User: A lysine on one helix of my target, a DUF2493 domain-containing protein from Bacillota, meets all three CDR loops of a nanobody. How do mutations around it and across the interface affect binding?

Target: MKVAVIGSRSITNIDIERYLPKGITLLITGGAVGIDTIAEKYADRKRIKKQIFFPDYGRYGKSAPLMRNKLIVDNADIVIAIWDGVSTGTNYTVKYAERIGKPFELHIV

Starting nanobody: EVQLVESGGGLVQPGGSLTLSCAASGSTSNLDIMAWYRQAPGKKRELVAGIFRSGIRFYMDSVKGRFTISRDNAKNSVYLQMNSLRAEDTAVYYCAAQDPDSDGFDYWGQGTLVTVSS

Predicted structure:
């Protein structure tokens, strides 16, 4: 199962394992600070294959992080979002997942 | 423009229950996420629960299993059923709502006070 993990940049020190499904074959994330970094470290510790989508500022300018998050959602079987309740990037990303019918879970921490 | 009006707050004993209501009026036809935030004295306002227009719901961990959010799209209203209330649930509760293309909450109510005390 391809699992995307995204979330607020403000969240730097939590145990994300409790939010993750079993049977992850690919962990997808965006390479940002915060939840993205925690997800990368988790995949490394568990020896789970990673795919990281970086923003393409050359193509999208200031919209690059949001466009990258669409690619993350599009490539996943399920999206696990971990949100501080205020960050706009996470809010946008879960609304995109909901709009296209992508399975997702939203966890408020 | 949208106006949000909360009701249902009050004083309740620990272990008790309350239902908060929020009615939206004005240009409400396309509101997306509706949510409840709360703020205790001296603390930051925090997201408690939210519900997408589709009915998908989400909660902060400390209220899961105790609180239930629901919405009635025909009435443009959102509700928060609060069970098994604890002293730490004491706060002013705010209703919030988003326009469809917004990535933040555009509309906020005035708040309703919930006090959990023996």
């Amino acid at each position: 199962m391809k699992v995307a993990v995204i979330g607020s940049r403000s969240i730097t020190n939590i145990d994300i394992e409790r939010y993750l499904p079993k049977g992850i074959t690919l962990l997808i994330t965006g390479g940002a600070v915060g939840i993205d970094t925690i997800a990368e470290k988790y995949a490394d510790r568990k020896r789970i294959k990673k795919q990281i989508f970086f923003p393409d500022y050359g193509r999208y300018g200031k919209s690059a992080p949001l466009m990258r998050n669409k690619l993350i959602v599009d490539n996943a079987d399920i999206v696990i979002a971990i949100w501080d309740g205020v960050s706009t990037g996470t809010n946008y990303t879960v609304k995109y997942a909901e709009r296209i019918g992508k399975p997702f879970e939203l966890h408020i921490v | 423009e949208v106006q949000l009006v909360e009701s249902g707050g009050g004083l309740v004993q620990p272990g008790g229950s309350l239902t908060l209501s929020c009615a939206a009026s004005g240009s409400t036809s396309n509101l997306d996420i509706m949510a409840w935030y709360r703020q205790a004295p001296g603390k930051k306002r925090e997201l408690v629960a939210g519900i997408f227009r589709s009915g998908i719901r989400f909660y902060m961990d400390s209220v899961k299993g105790r609180f239930t959010i629901s919405r009635d799209n025909a009435k443009n209203s959102v509700y928060l059923q609060m069970n098994s209330l604890r002293a730490e649930d004491t706060a002013v509760y705010y209703c919030a709502a988003q326009d469809p293309d917004s990535d933040g909450f555009d509309y906020w109510g005035q708040g309703t006070l919930v006090t959990v005390s023996s």

Model: The structures and binding changes described here are computed predictions, not experimental observations. That lysine is K95, with numbering sequential along each chain rather than by an antibody scheme. The site spans its helix, part of another helix and neighbouring strands. Each trial is compared with the parent sequence, meaning the best design up to that point.

User: In the binder's CDR3, D103 rests against target T88 and makes a backbone hydrogen bond to N91. True or false: D103V would cost the binder some binding.

Model: False; it is predicted to gain binding. Valine keeps the backbone bond and packs against target N91 and Y92 as well as T88. Nearby, binder Q98 loses its bond to N91 but settles against K95. This patch of helix probably suits a small nonpolar group better than a carboxylate, which is costly to remove from water. D103V is carried forward.

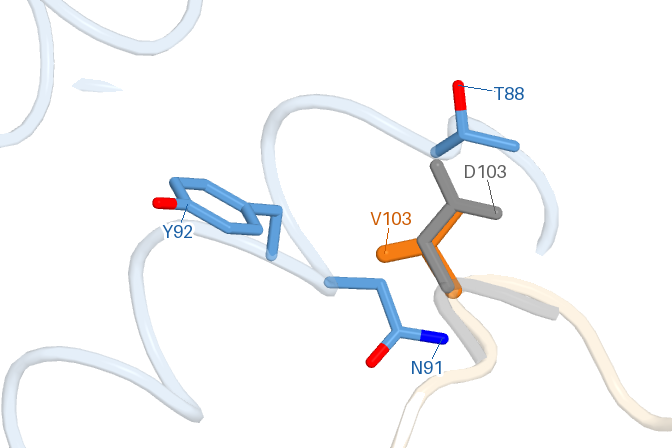
D103V is shown with the old side chain in gray, the new one in orange, and target T88, N91 and Y92 in blue. In every panel, a dashed line is a polar contact in that particular model; some don't hold up in repeat predictions, and the text doesn't count them.

User: P100, also in CDR3, hydrogen bonds through its backbone to target K95. Would P100R bind better or worse than the parent sequence?

Model: Better, according to the prediction. Arginine makes the same backbone bond, while binder Q98 regains its bond to target N91 and binder D32 loses its salt bridge with K95. The new side chain adds no contact of its own, so the benefit may come from letting the loop settle without proline's constraint. P100R joins the parent sequence.

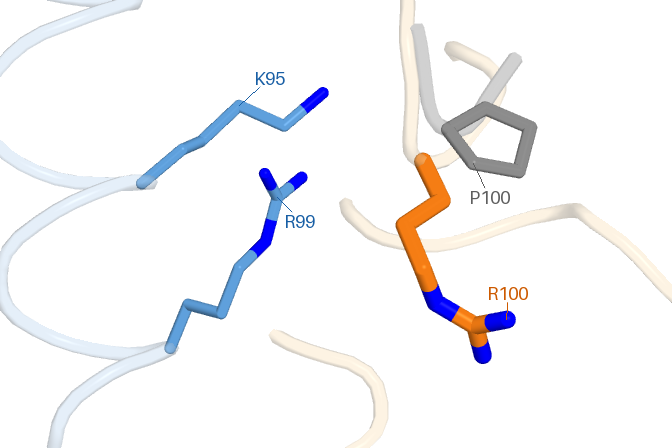
P100R is shown with target K95 and R99.

User: F52 in CDR2 lies against target K95, E98 and F104. Would F52T be a step backward?

Model: Yes, predicted binding worsens sharply, and the variant cannot be placed reliably on the target. Threonine is presumably too small and polar to replace a ring that bridges helix and strand. F52 stays.

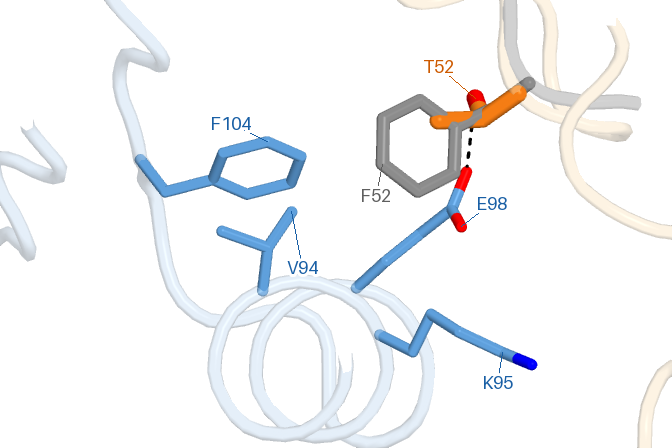
F52T is shown with target V94, K95, E98 and F104.

User: The binder's Q98, in CDR3, hydrogen bonds to target N91 and K95. True or false: Q98N would cost some binding.

Model: True, the model has it losing binding. Asparagine keeps only the bond to K95. Binder R100 also loses its backbone bond to that lysine, although the D32 salt bridge returns. An amide one carbon shorter seems unable to reach both partners, and glutamine is kept.

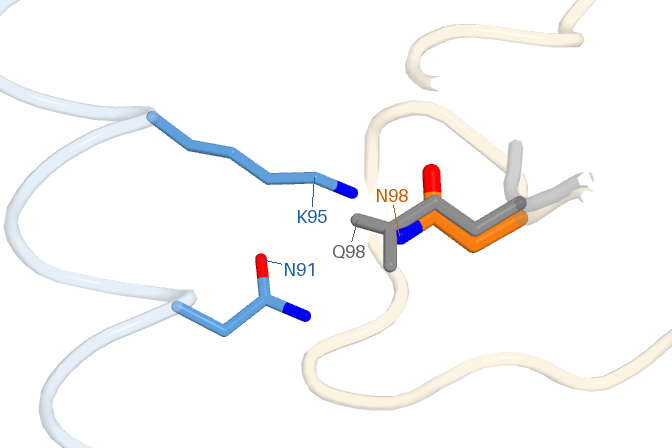
Binder mutation Q98N appears beside target N91 and K95.

User: I33 in CDR1 leans on target K95. Would I33D bind better or worse than the parent sequence?

Model: Far worse in the prediction, with no dependable binding arrangement. An acid near lysine may look attractive, but isoleucine probably covers the hydrocarbon stem of K95, where a charge would be poorly accommodated. I33 remains.

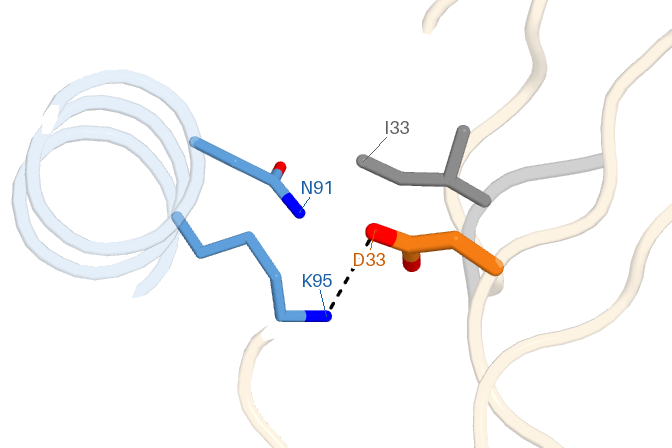
I33D is shown with target N91 and K95.

User: S102 in CDR3 makes a backbone hydrogen bond to target K95. Would S102Y be a step backward?

Model: No, in predicted binding it is more like standing still. Tyrosine keeps that bond, and the backbone bond to target N91 passes from binder V103 to G104. The ring finds no partner, which may be why it matters so little. The parent sequence keeps serine.

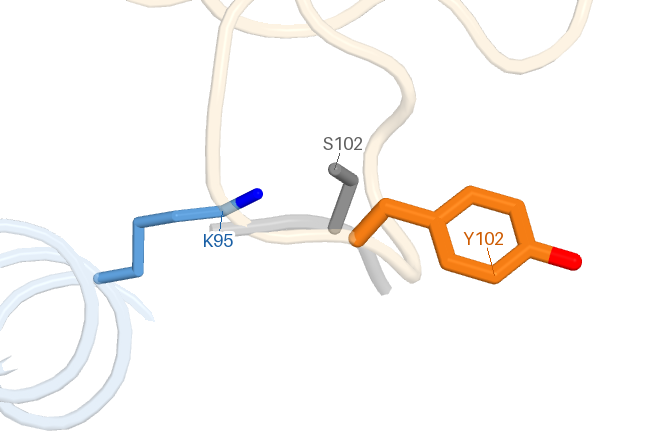
S102Y appears beside target K95.

User: D32 in CDR1 sits near target E98, another negative charge. True or false: D32W would cost some binding.

Model: True, binding is predicted to fall. Tryptophan removes the like-charge pairing and hydrogen bonds to E98, so the contacts do not explain the loss. Its bulk may be awkward here, or aspartate may still offer some attraction to target K95. D32 stays.

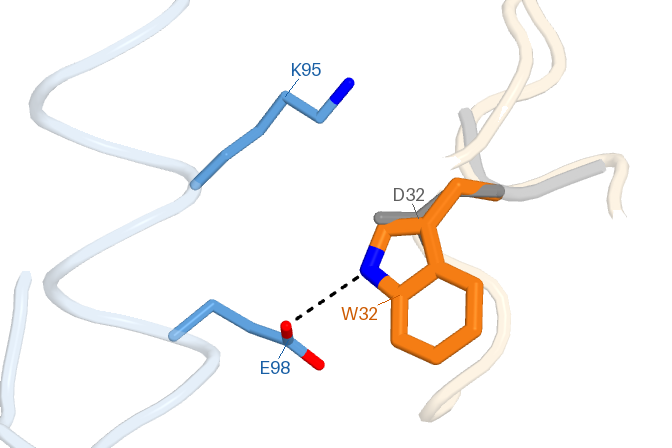
D32W is shown with target K95 and E98.

User: Back at binder F52, which touches target K95, E98 and F104, would F52G bind better or worse than the parent sequence?

Model: Much worse, as modelled, and no trustworthy complex emerges. Glycine removes the whole side chain, probably leaving a gap in the interface and loosening CDR2. It is not carried forward.

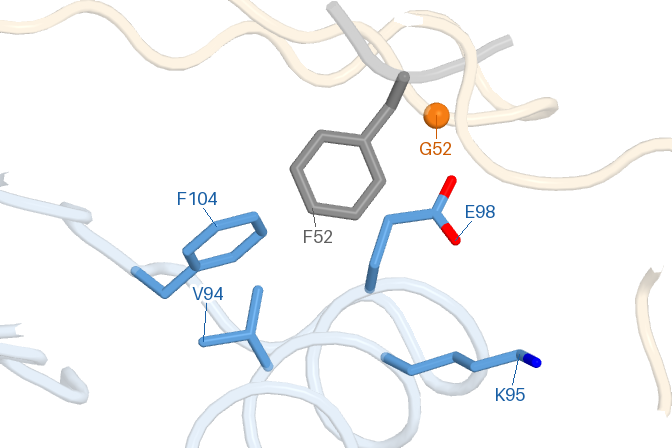
F52G is shown with target V94, K95, E98 and F104.

User: Would F52L, which offers those same target residues a leucine, be a step backward?

Model: Yes, a large one in the prediction. Leucine touches only target E98, giving up K95 and F104. Binder D32 now packs against K95, and binder S54 adds packing and a backbone bond to E98, without making up the difference. Hydrophobic character alone apparently cannot replace the ring's broad, flat face, so F52 stays.

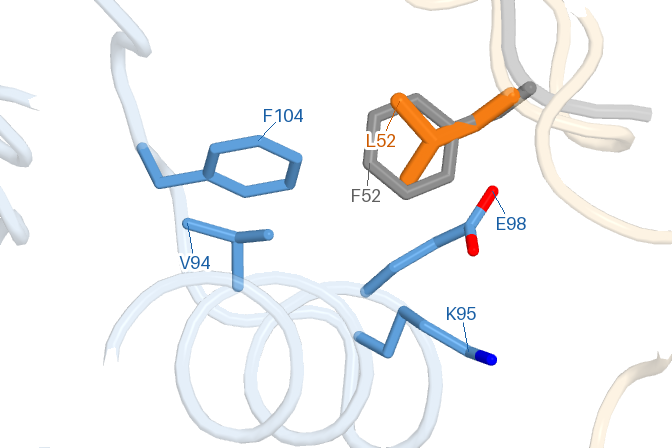
F52L appears among target V94, K95, E98 and F104.

User: In CDR3, V103 contacts target T88, N91 and Y92, while F105 only grazes target W83. True or false: V103T with F105D would cost some binding.

Model: True, and the computed loss is large. T103 keeps valine's contacts, but D105 has no stable partner. In the binder's framework, Y37 loses its hydrogen bond to the backbone of target G85, L47 leaves G85, and M60 leaves target I108. The added polarity may unsettle that side of the interface, though neither mutation can be blamed alone. Both are dropped.

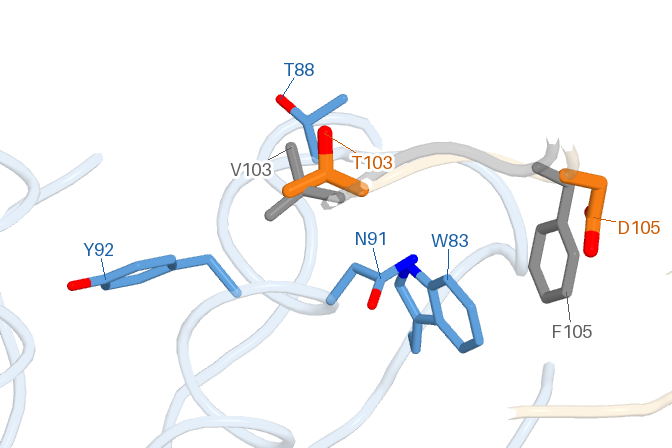
V103T and F105D are shown with target W83, T88, N91 and Y92.

User: I56 in CDR2 sits against target F104. Would I56V bind better or worse than the parent sequence?

Model: Worse, by the model's estimate. Valine still touches F104, so the contacts offer no clear cause. With one carbon fewer, it may cover less of the ring. The mutation is not kept.

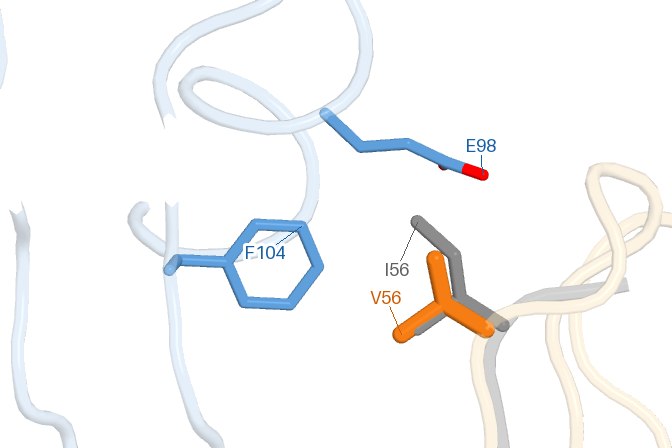
I56V is shown with target E98 and F104.

User: Would F52I be a step backward, replacing the binder ring that meets target K95, E98 and F104?

Model: Yes, expected binding drops steeply, and the nanobody's position becomes uncertain. Isoleucine is nonpolar, but it branches close to the backbone and probably lacks the reach and flatness this spot needs. The parent sequence is unchanged.

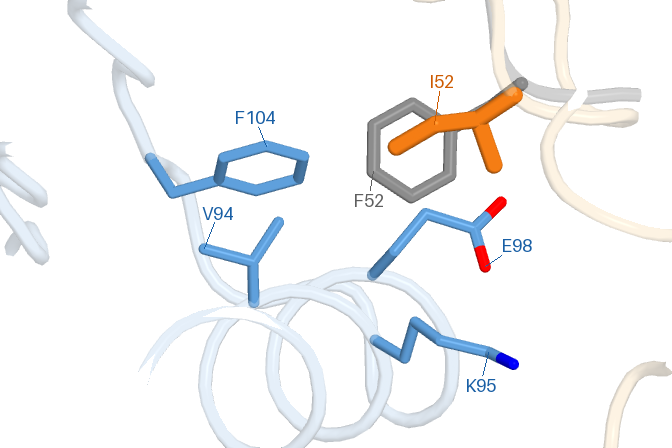
F52I is shown with target V94, K95, E98 and F104.

User: Binder F105 makes only glancing contact with target W83. True or false: F105A would cost some binding.

Model: True, predicted binding weakens. Alanine makes no lasting target contact, and the rest of the interface is unchanged. So little lost contact hardly explains the result, though a larger side chain might help support CDR3. F105 stays.

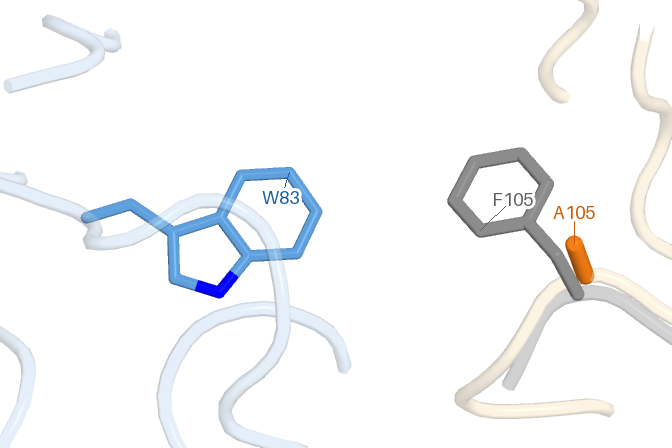
F105A appears beside target W83.

User: Starting from that same light touch on target W83, would F105Q bind better or worse than the parent sequence?

Model: Neither; the prediction is about the same. Glutamine has no persistent target contact either. Since it is tolerated and alanine is not, side-chain size may count for more here than an aromatic ring. The parent sequence keeps phenylalanine.

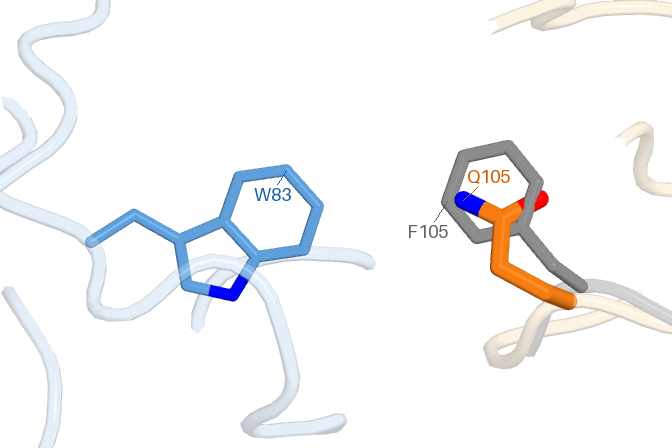
F105Q appears beside target W83.

User: Binder F52 has an acidic neighbour, target E98, along with K95 and F104. Would F52R be a step backward?

Model: Yes, modelled binding is far poorer, with no reliable bound structure. Arginine could in principle pair with E98, but it would also bring positive charge near K95 and onto a largely nonpolar surface. That likely outweighs any attraction, and F52 remains.

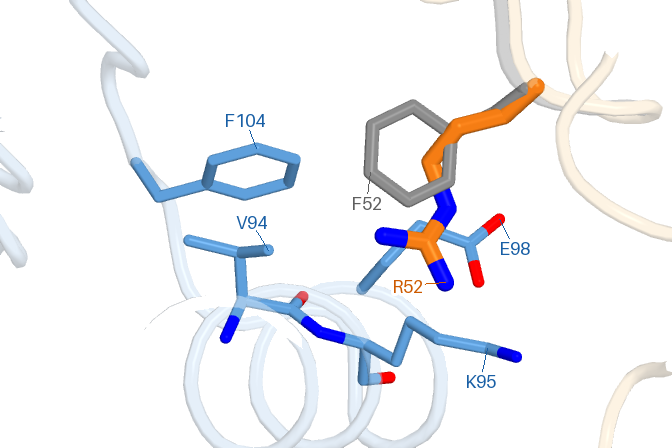
The F52R variant is laid onto the parent sequence's pose, with target V94, K95, E98 and F104.

User: In CDR2, S54 hydrogen bonds to target E98, and I56 rests on target F104. True or false: S54R with I56Y would cost some binding.

Model: False; the pair is predicted to improve binding. R54 forms a salt bridge with E98 and hydrogen bonds to its backbone. Y56 stays against F104 and adds a hydrogen bond to the backbone of target L106. Both longer side chains plausibly help by reaching new polar partners, but their contributions cannot be separated. Both enter the parent sequence.

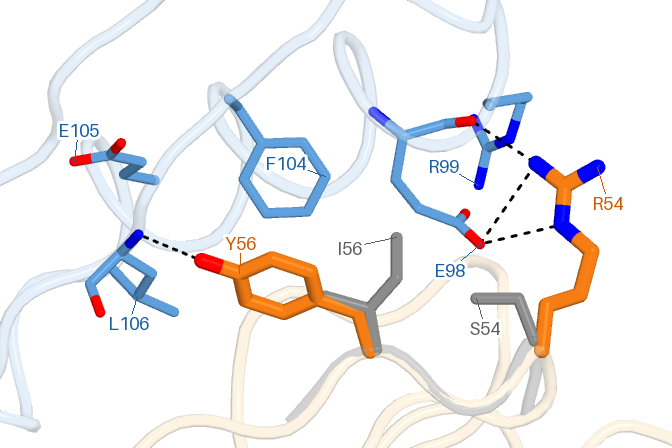
S54R and I56Y are shown with target E98, R99, F104, E105 and L106.

User: Binder Y56 now engages target F104 and L106, while binder Q98 bonds to N91 and K95 and lies against the latter. Would Y56Q with Q98S bind better or worse than the parent sequence?

Model: Far worse, the model predicts. Q56 touches F104 and bonds to its backbone, but the L106 bond is gone. S98 keeps only a bond to K95, and binder R100 and V103 lose their backbone bonds to the helix. Extra packing by binder F52 and R54 does not compensate. A loosened CDR3 would fit the Q98N result, although either mutation could contribute. Neither is kept.

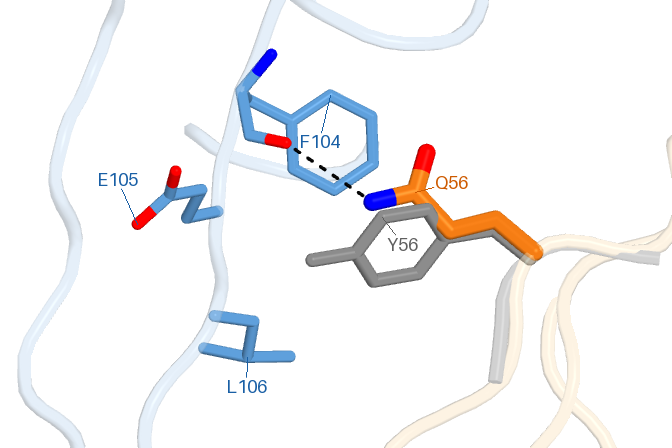
Y56Q is shown with target F104, E105 and L106.

User: F58 in CDR2 nestles among target W83, L106 and I108. Would F58M be a step backward?

Model: Yes, computed binding worsens. Methionine reaches the same residues, and binder Y56 gains packing against L106, so no missing partner accounts for it. A rigid ring may fill this hydrophobic patch better than a flexible chain. F58 stays.

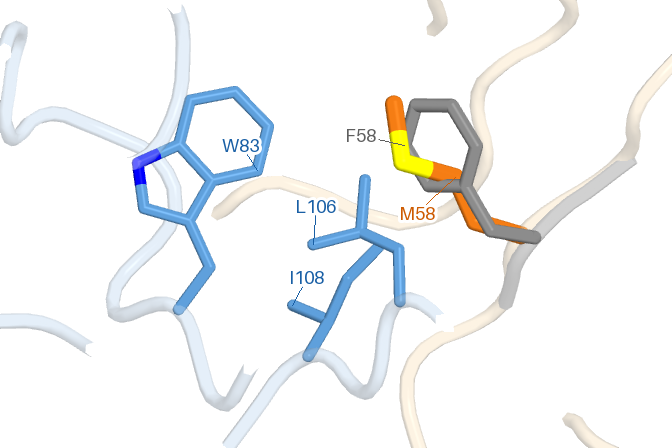
F58M is shown with target W83, L106 and I108.

User: Binder Y56 covers target F104 and bonds to L106, while binder S102 makes its backbone bond to K95. True or false: Y56G with S102M would cost some binding.

Model: True, a great deal of predicted binding is lost. G56 has no sustained target contact. M102 keeps the K95 bond, and the bond to target N91 shifts from binder V103 to G104. The tolerated S102Y shows that same shift, making the loss of Y56 the likelier cause, though neither mutation is tested alone. Both are set aside.

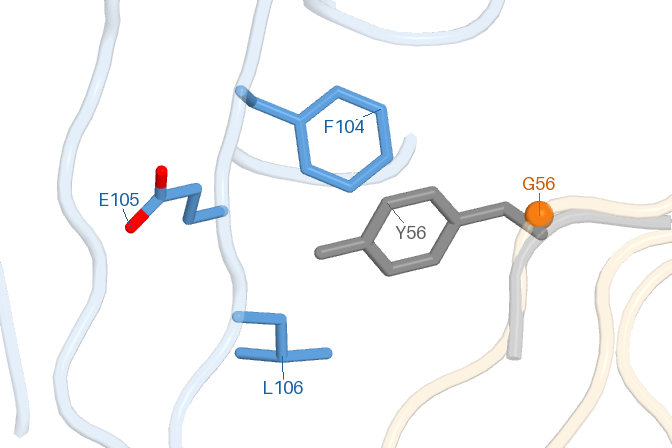
Y56G is shown with target F104, E105 and L106.

User: Which design is best overall?

Model: It is the one carrying S54R, I56Y, P100R and D103V. It is predicted to bind far better than the starting nanobody, and its interface is modelled with confidence.

Its sequence is: EVQLVESGGGLVQPGGSLTLSCAASGSTSNLDIMAWYRQAPGKKRELVAGIFRRGYRFYMDSVKGRFTISRDNAKNSVYLQMNSLRAEDTAVYYCAAQDRDSVGFDYWGQGTLVTVSS

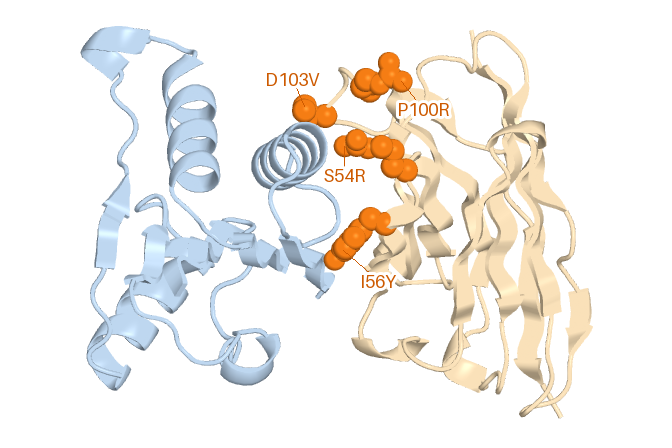
The whole final complex is shown with the target in pale blue, the binder in pale orange, and the side chains that differ from the start as orange spheres.

User: What does this target want from a binder?

Model: The predictions favor well-fitted nonpolar contact across its helix and strands. That means binder F52 between target K95, E98 and F104, binder I33 against K95, and binder F58 on W83, L106 and I108. Framework residues Y37, L47, M60 and D61 extend the interface, though none is tested by mutation.

In CDR3, they favor glutamine at 98, long enough to bond to both target N91 and K95, and valine over aspartate at 103, beside target T88 and Y92. Binder positions 100 and 102 meet K95 through their backbones, with arginine preferred to proline at 100 and tyrosine tolerated at 102. In CDR2, they favor R54 and Y56 as a pair, reaching target E98 and the L106 backbone.

They argue against shortening binder Q98 or residue 56, putting an acid at 33, tryptophan at 32 or alanine at 105, and combining V103T with F105D. The rings at 58 and especially 52 are worth keeping, since even the hydrophobic replacements tried there are predicted to weaken binding.